Student: The target is a PqqD family peptide chaperone of the HPr-rel-A system, from Lamprocystis: MKGTTPGGDRYLSPADTRVVATWGAESSVYCRRTGDTHLLSILPAELLAMLPPEPTDLETITTRMARSCAQPVTPEWTARIRSMLDELVRLELVDRLPE

The starting binder is a nanobody: QVQLQESGGGLVQAGGSLRLSCATSTHLSSIFAMAWFRQAPGKEREFVAVLRRSRGITDYANSVKNRFTISRDNAKNTVYLQMNSLKPEDTAVYYCAAILRSDASGGFYLFNNWGQGTQVTVSS

Backbone model:
Amino acid sequence: MKGTTPGGDRYLSPADTRVVATWGAESSVYCRRTGDTHLLSILPAELLAMLPPEPTDLETITTRMARSCAQPVTPEWTARIRSMLDELVRLELVDRLPE
Amino acid sequence: QVQLQESGGGLVQAGGSLRLSCATSTHLSSIFAMAWFRQAPGKEREFVAVLRRSRGITDYANSVKNRFTISRDNAKNTVYLQMNSLKPEDTAVYYCAAILRSDASGGFYLFNNWGQGTQVTVSS
């Protein structure tokens, strides 16, 4: 078989990469790596706040978010969480570790 | 694209007041959100206040709550920051920033329009 790594990607959000100000359900997020300032609505802000500094797999993240938001874990929910994680990685607010 | 121009900064004694203005090059109805940020020397830029287009909802950093008020004048396409009970800790360059529209999905917005900044200096 291929000499590939097991499992799916893992995600982490090191606290030192950003400065967050939360007001109401939304957050202003300054990214130290890019210098950009973002406004995150309630769901991406909650996702960013919930990610621990240690690497965590997609299934665990999806389940924790579903519980926090009183939502069922469905393929649509999983796709939504993955899409937000991909965007957070693109914005350099979250790190993706393959493996 | 929108141009933002801050004015109204200056030197003021502690306990005093200033009103900052942010003139925009477009109607305020075309702006999703307007915010004030500040940056003191050697420190990172920090959020101060936001005014959202929907219902004119406002919010503030805890450090300025009850002392600062963000407001707008639609006829003049201008957003204001009224700063009362100023403290030396409020000394900073104050920036106006705007989100013109949401191009991001999933609730991600970028403050992509910034003014040049206006200096506020609060002496003790």

Where do they meet?

Tutor: Structures and outcomes here are all computed predictions, not measurements. Numbering runs sequentially along each chain. The binder's CDR3 loop pairs backbone to backbone with target Thr37, Leu39 and Ser41, and sets its Phe108 among target Leu40, Pro44, Met84, Glu87, Leu88 and Leu91. CDR2 meets target Trp23 and Glu26. Each mutant is compared with the template, the best design so far.

Student: With leucine in place of Arg53, how does the binder compare?

Tutor: It is predicted to bind better and becomes the template. Neither residue at this CDR2 position steadily touches the target, so contacts don't explain the gain.

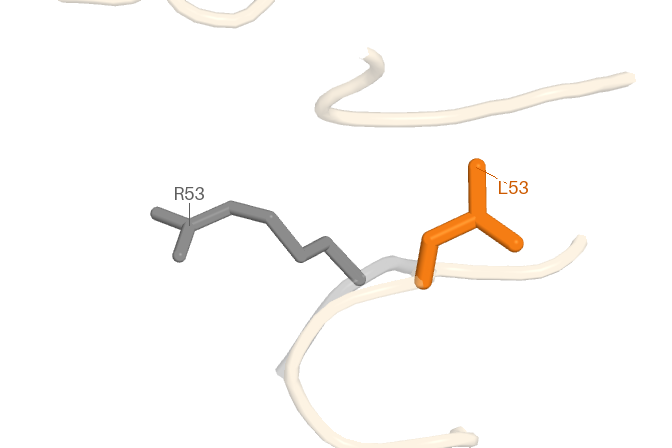
Leucine in place of Arg53, with old side chains gray, new ones orange and target residues blue, though none is near enough here. Throughout, dashed lines are the polar contacts of just the one model drawn; the description keeps to bonds found in a majority of the models.

Student: Is serine in place of Arg52 affinity-enhancing, affinity-reducing or neutral?

Tutor: Strongly reducing in the prediction, with no reliable placement on the target. Losing this CDR2 arginine's salt bridge to target Glu26 probably contributes.

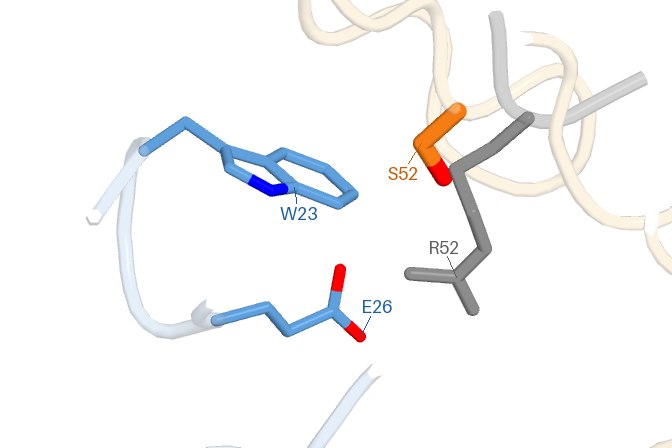
Serine in place of Arg52, near target Trp23 and Glu26.

Student: Up, down or flat for arginine in place of Gly107 and aspartate in place of Phe108?

Tutor: Predicted binding goes far down, and the fit becomes uncertain. Gly107 bonds to target Ser41's backbone, and Phe108 fills a largely hydrophobic pocket. Bulk at the first or charge at the second could be responsible.

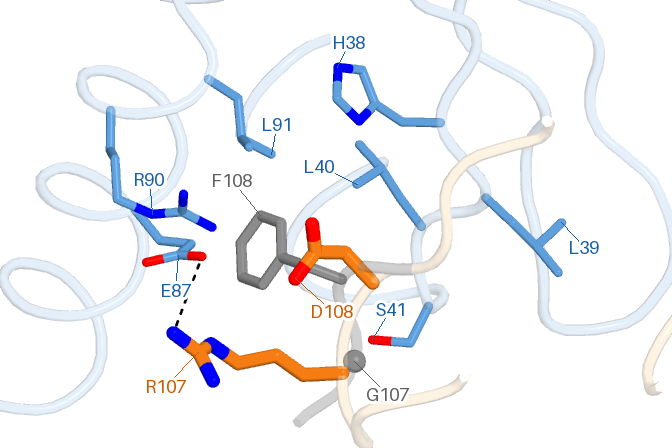
Arginine and aspartate in place of Gly107 and Phe108, near target Leu40, Ser41 and Glu87.

Student: Do threonine, proline and valine in place of Ser105, Gly106 and Phe111 improve binding?

Tutor: No, modelled binding worsens. Of these CDR3 positions, the first two make no steady contact, while valine keeps phenylalanine's contacts with target Thr37 and Leu39. The cause is unclear.

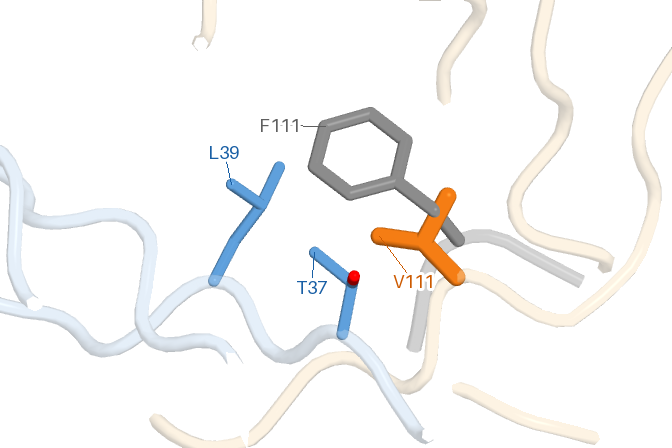
Valine in place of Phe111, near target Thr37 and Leu39.

Student: What happens to affinity with phenylalanine in place of Tyr109 and valine in place of Phe111?

Tutor: Predicted affinity falls sharply, leaving no dependable complex. Both original rings lie against target Leu39, so altering them together may unsettle the strand pairing.

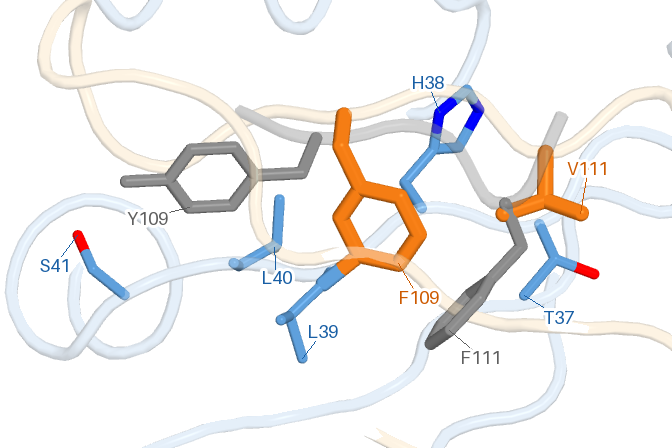
Phenylalanine and valine in place of Tyr109 and Phe111, near target Thr37 and Leu39.

Student: Could glycine in place of Asp103 boost binding?

Tutor: Yes, a boost is predicted, and the template takes it. Neither residue contacts the target steadily; CDR3 may benefit from flexibility or from shedding a charge.

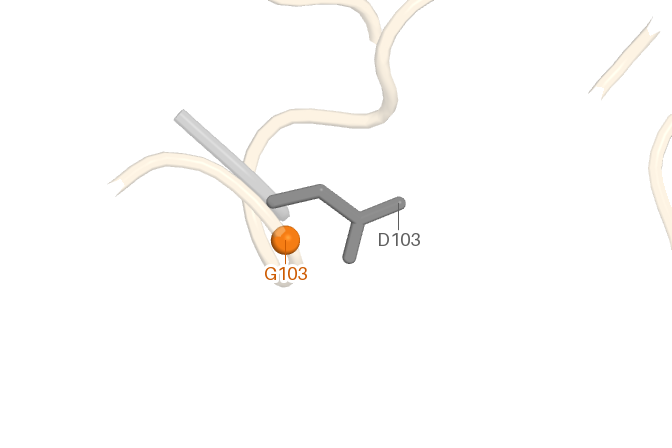
Glycine in place of Asp103, with no target residue nearby.

Student: How do valine in place of Ile99 and isoleucine in place of Phe108 compare?

Tutor: Computed binding is comparable, so the template stays. Position 99 in CDR3 loses target Leu39, and isoleucine holds the pocket without reaching target Met84 or Leu91. New contacts may compensate: binder Phe32 with target Leu39, and binder Leu110 with target His38.

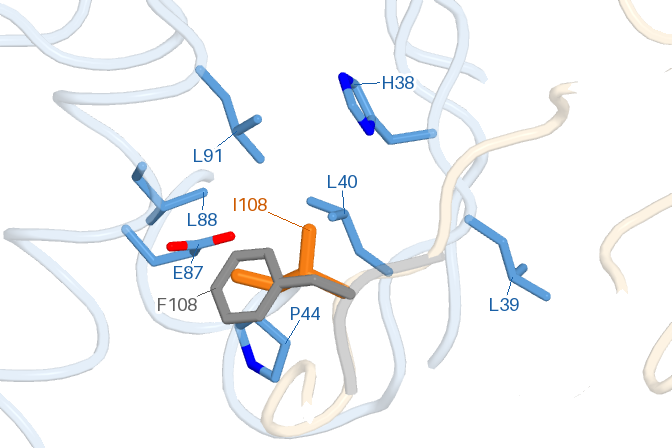
Isoleucine in place of Phe108, near target Leu40, Pro44 and Leu88.

Student: How would you classify phenylalanine in place of both Tyr109 and Leu110?

Tutor: As strongly affinity-reducing in the model. The originals rest against target Leu39 and Asp36, respectively. The mutant has no trustworthy placement, and neither mutation can be singled out.

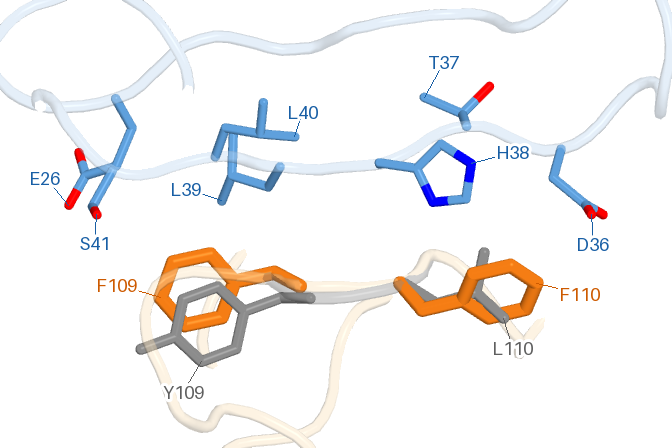
Phenylalanine in place of Tyr109 and Leu110, near target Asp36, His38 and Leu39.

Student: Up, down or flat for tyrosine in place of Phe108 and histidine in place of Tyr109?

Tutor: Down, by prediction. Histidine keeps the contacts with target Leu39, but position 108 loses target Met84. An added hydroxyl may suit that oily pocket poorly, though either mutation could matter.

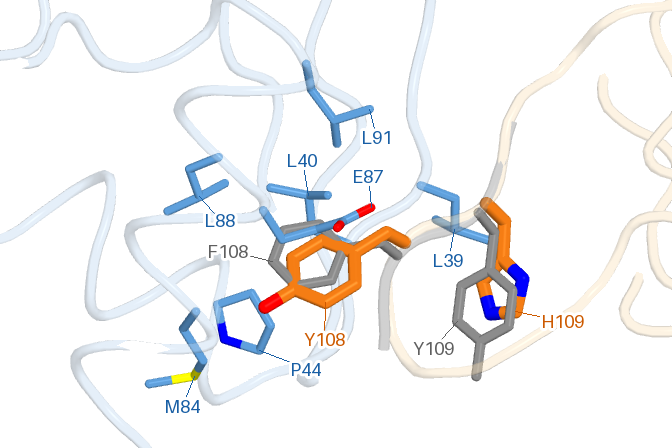
Tyrosine and histidine in place of Phe108 and Tyr109, near target Leu39 and Met84.

Student: Do proline in place of Gly107 and serine in place of Phe111 improve binding?

Tutor: No, expected binding is far worse, with no convincing arrangement. Proline may distort the backbone pairing with target Ser41, while serine removes the ring covering target Thr37 and Leu39.

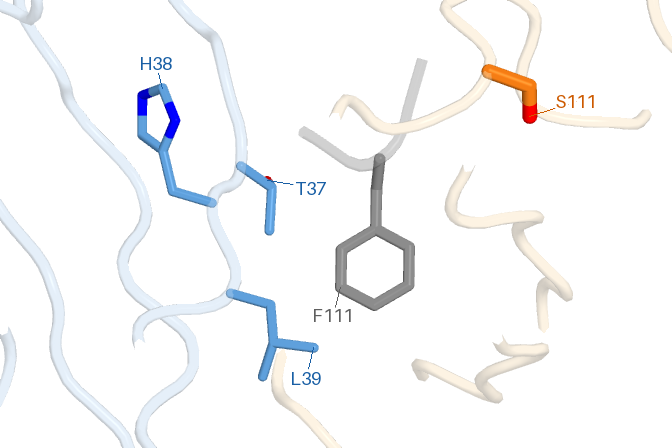
Serine in place of Phe111, overlaid on the template's pose near target Thr37 and Leu39.

Student: What happens with just threonine in place of Ser105 and proline in place of Gly106?

Tutor: Predicted affinity rises, and both join the template. Where neither original made steady contact, threonine touches and hydrogen-bonds to target Glu87, while proline grazes target Pro44 and may stiffen the loop. This casts suspicion on the valine that accompanied them earlier, though the template differed.

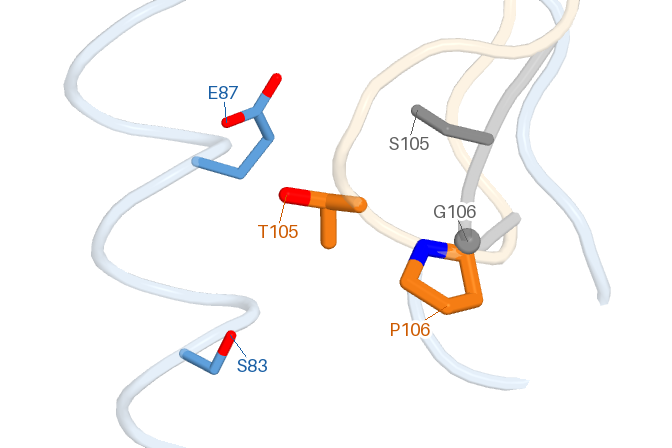
Threonine and proline in place of Ser105 and Gly106, near target Ser83 and Glu87, with the old binder overlaid on the new pose.

Student: Could leucine in place of both Arg52 and Ala104, with phenylalanine in place of Tyr109, boost binding?

Tutor: No, it likely reduces modelled binding. Position 104 makes no steady contact and phenylalanine still holds target Leu39, so the lost salt bridge to target Glu26 is the plausible cause.

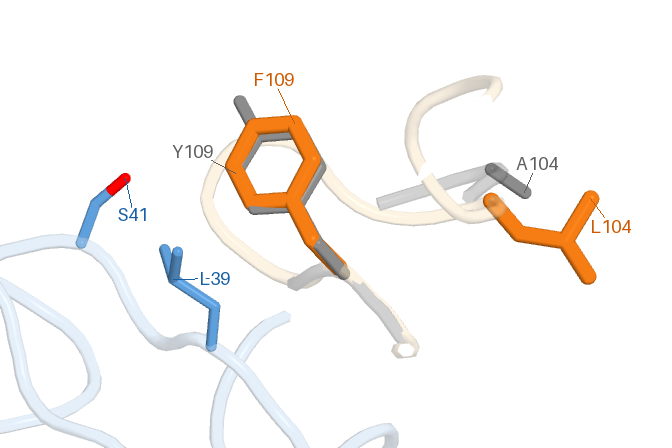
Leucine and phenylalanine in place of Ala104 and Tyr109, near target Leu39 and Ser41.

Student: How does valine in place of Phe111 compare on its own?

Tutor: It is predicted to bind far worse. The smaller side chain keeps target Thr37 but misses Leu39, and binder Thr105 loses its hydrogen bond to target Glu87, suggesting the loop shifts.

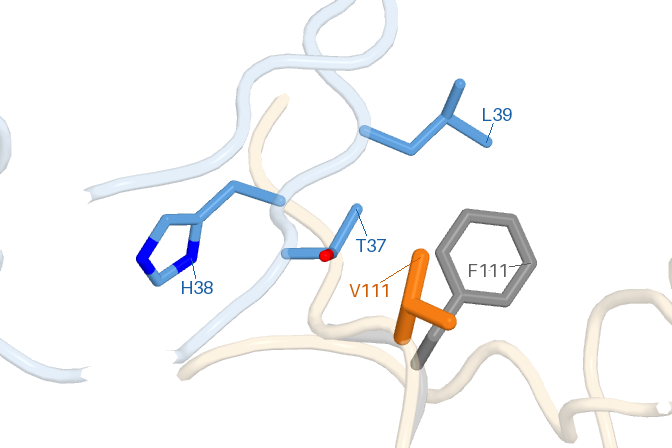
Valine in place of Phe111, near target Thr37, His38 and Leu39.

Student: How would you classify glutamate, tyrosine and histidine in place of Asp59, Phe108 and Tyr109?

Tutor: Strongly affinity-reducing, as computed. Glutamate in CDR2 still touches target Trp23, but CDR3 loses packing against target Leu39, Leu40 and Met84, and its Thr105 leaves target Glu87. That looser fit probably accounts for the drop.

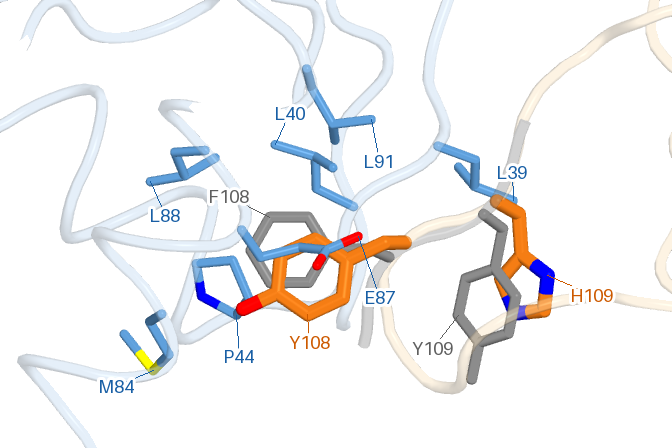
Tyrosine and histidine in place of Phe108 and Tyr109, near target Leu39, Leu40 and Met84.

Student: Up, down or flat for threonine in place of Leu110?

Tutor: Flat in the prediction, so the template stays. Contact with target Asp36 gives way to packing and a hydrogen bond with target His38, apparently an even trade.

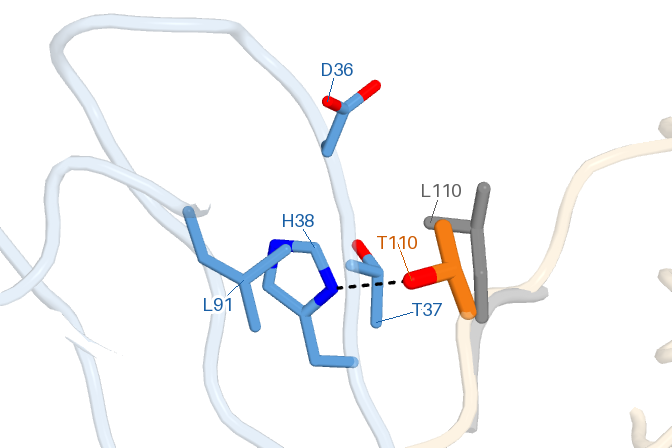
Threonine in place of Leu110, near target Asp36 and His38.

Student: Do glutamate, glutamine and isoleucine in place of Gly107, Phe108 and Tyr109 improve binding?

Tutor: No, predicted binding is much worse, and no credible complex emerges. The mutations probably disturb both the hydrophobic pocket and the backbone bonds to target Leu39 and Ser41.

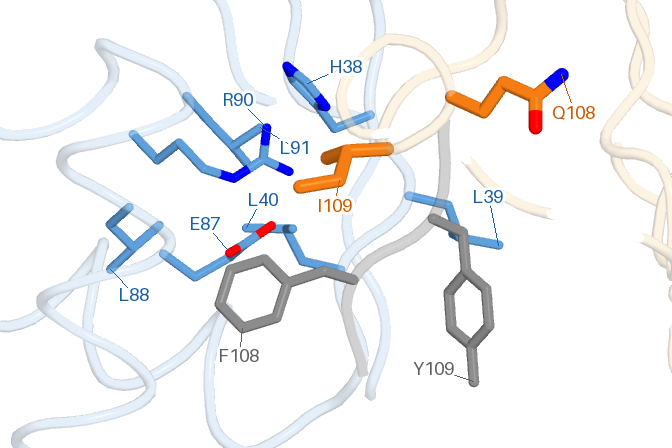
Glutamine and isoleucine in place of Phe108 and Tyr109, overlaid on the template's pose near target Leu39, Leu40 and Leu88.

Student: What happens with asparagine in place of Asp59 and glycine in place of Ile99?

Tutor: Computed affinity falls steeply. Asparagine leaves target Trp23 and only brushes Glu26, while glycine has no side chain to cover target Leu39. Binder Thr105 gains target Met84 but loses its bond to Glu87. Any of these losses could contribute.

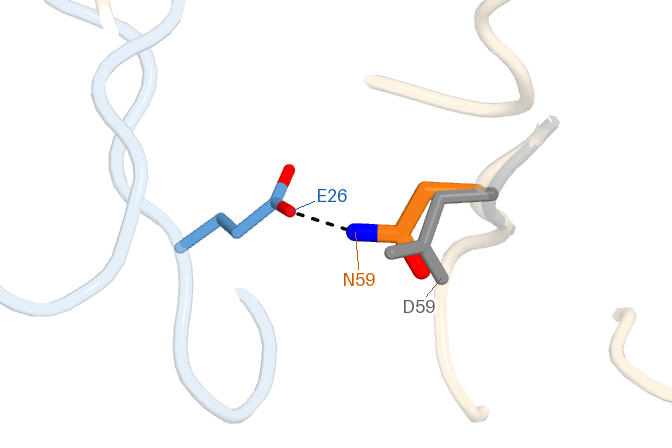
Asparagine in place of Asp59, near target Glu26, with the old binder overlaid on the new pose.

Student: Could glycine, threonine and valine in place of Leu100, Leu110 and Phe111 boost binding?

Tutor: Yes, a gain is predicted, and all three enter the template. Position 100 makes no steady contact, threonine bonds to target His38, and valine again loses target Leu39. Binder Ser102 takes over Thr105's hydrogen bond to target Glu87. Binder Thr105 and Glu44 gain target Met84 and Val19, respectively, while Phe108 loses target Leu91. Glycine may let the loop resettle around a valine that is harmful alone, but no mutant isolates that effect.

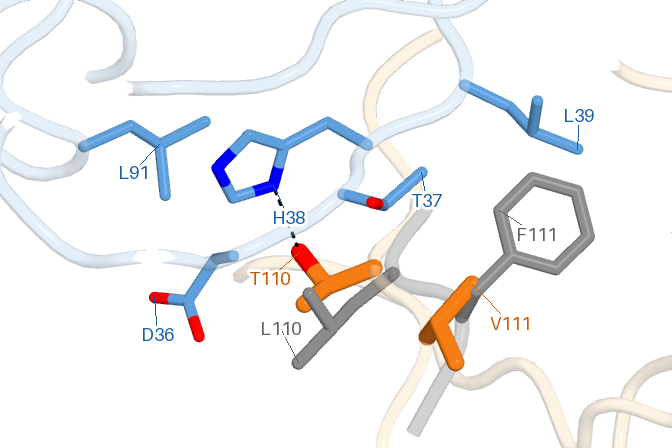
Threonine and valine in place of Leu110 and Phe111, near target Thr37, His38 and Leu39.

Student: How do arginine, valine and serine in place of Ile31, Ile99 and Asn112 compare?

Tutor: The mutant is expected to bind better and becomes the template. Positions 31, in CDR1, and 112, in CDR3, lack steady contacts before and after. Valine keeps target Leu39, which binder Phe47 and Val50 now also touch. That hydrophobic cover may help, though no single mutation can be credited.

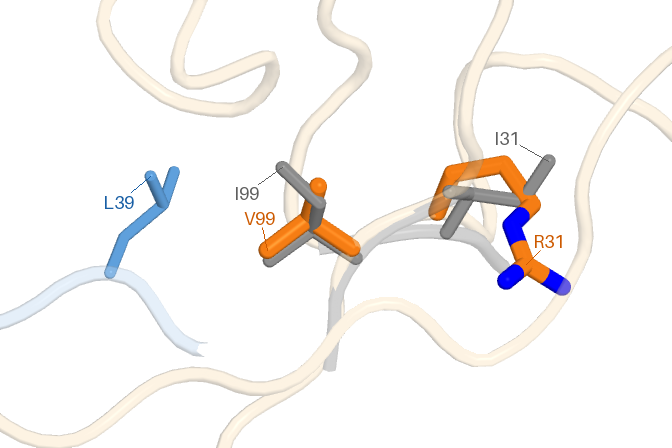
Arginine and valine in place of Ile31 and Ile99, with target Leu39.

Student: Which design is best overall?

Tutor: That latest template, predicted to bind far better than the start: QVQLQESGGGLVQAGGSLRLSCATSTHLSSRFAMAWFRQAPGKEREFVAVLRLSRGITDYANSVKNRFTISRDNAKNTVYLQMNSLKPEDTAVYYCAAVGRSGATPGFYTVSNWGQGTQVTVSS

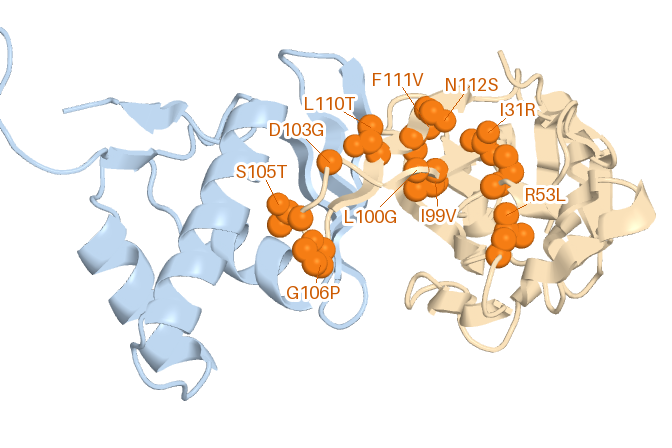
The final complex, with target pale blue, binder pale orange and side chains that differ from the start as orange spheres.

Student: What does this target want from a binder?

Tutor: The predictions favor a CDR3 whose positions 107, 109 and 111 pair with the backbones of target Ser41, Leu39 and Thr37. They favor keeping Gly107 and Tyr109, although neither is mutated alone, and a hydrophobic side chain at 108: phenylalanine, or perhaps isoleucine.

They also favor nonpolar cover for target Leu39, here from binder positions 47, 50, 99 and 109, with framework Phe37 and Trp114 against target Thr37. Small hydroxyl-bearing residues suit the edges: binder Ser102 bonds to target Glu87 and Arg90, Thr105 lies against that helix, and Thr110 bonds to target His38.

They disfavor replacing binder Arg52, even though its salt bridge is absent from the final model, and mutants carrying polar or charged residues at 108. Shrinking Phe111 depends on context: valine is favored only alongside Gly100 and Thr110.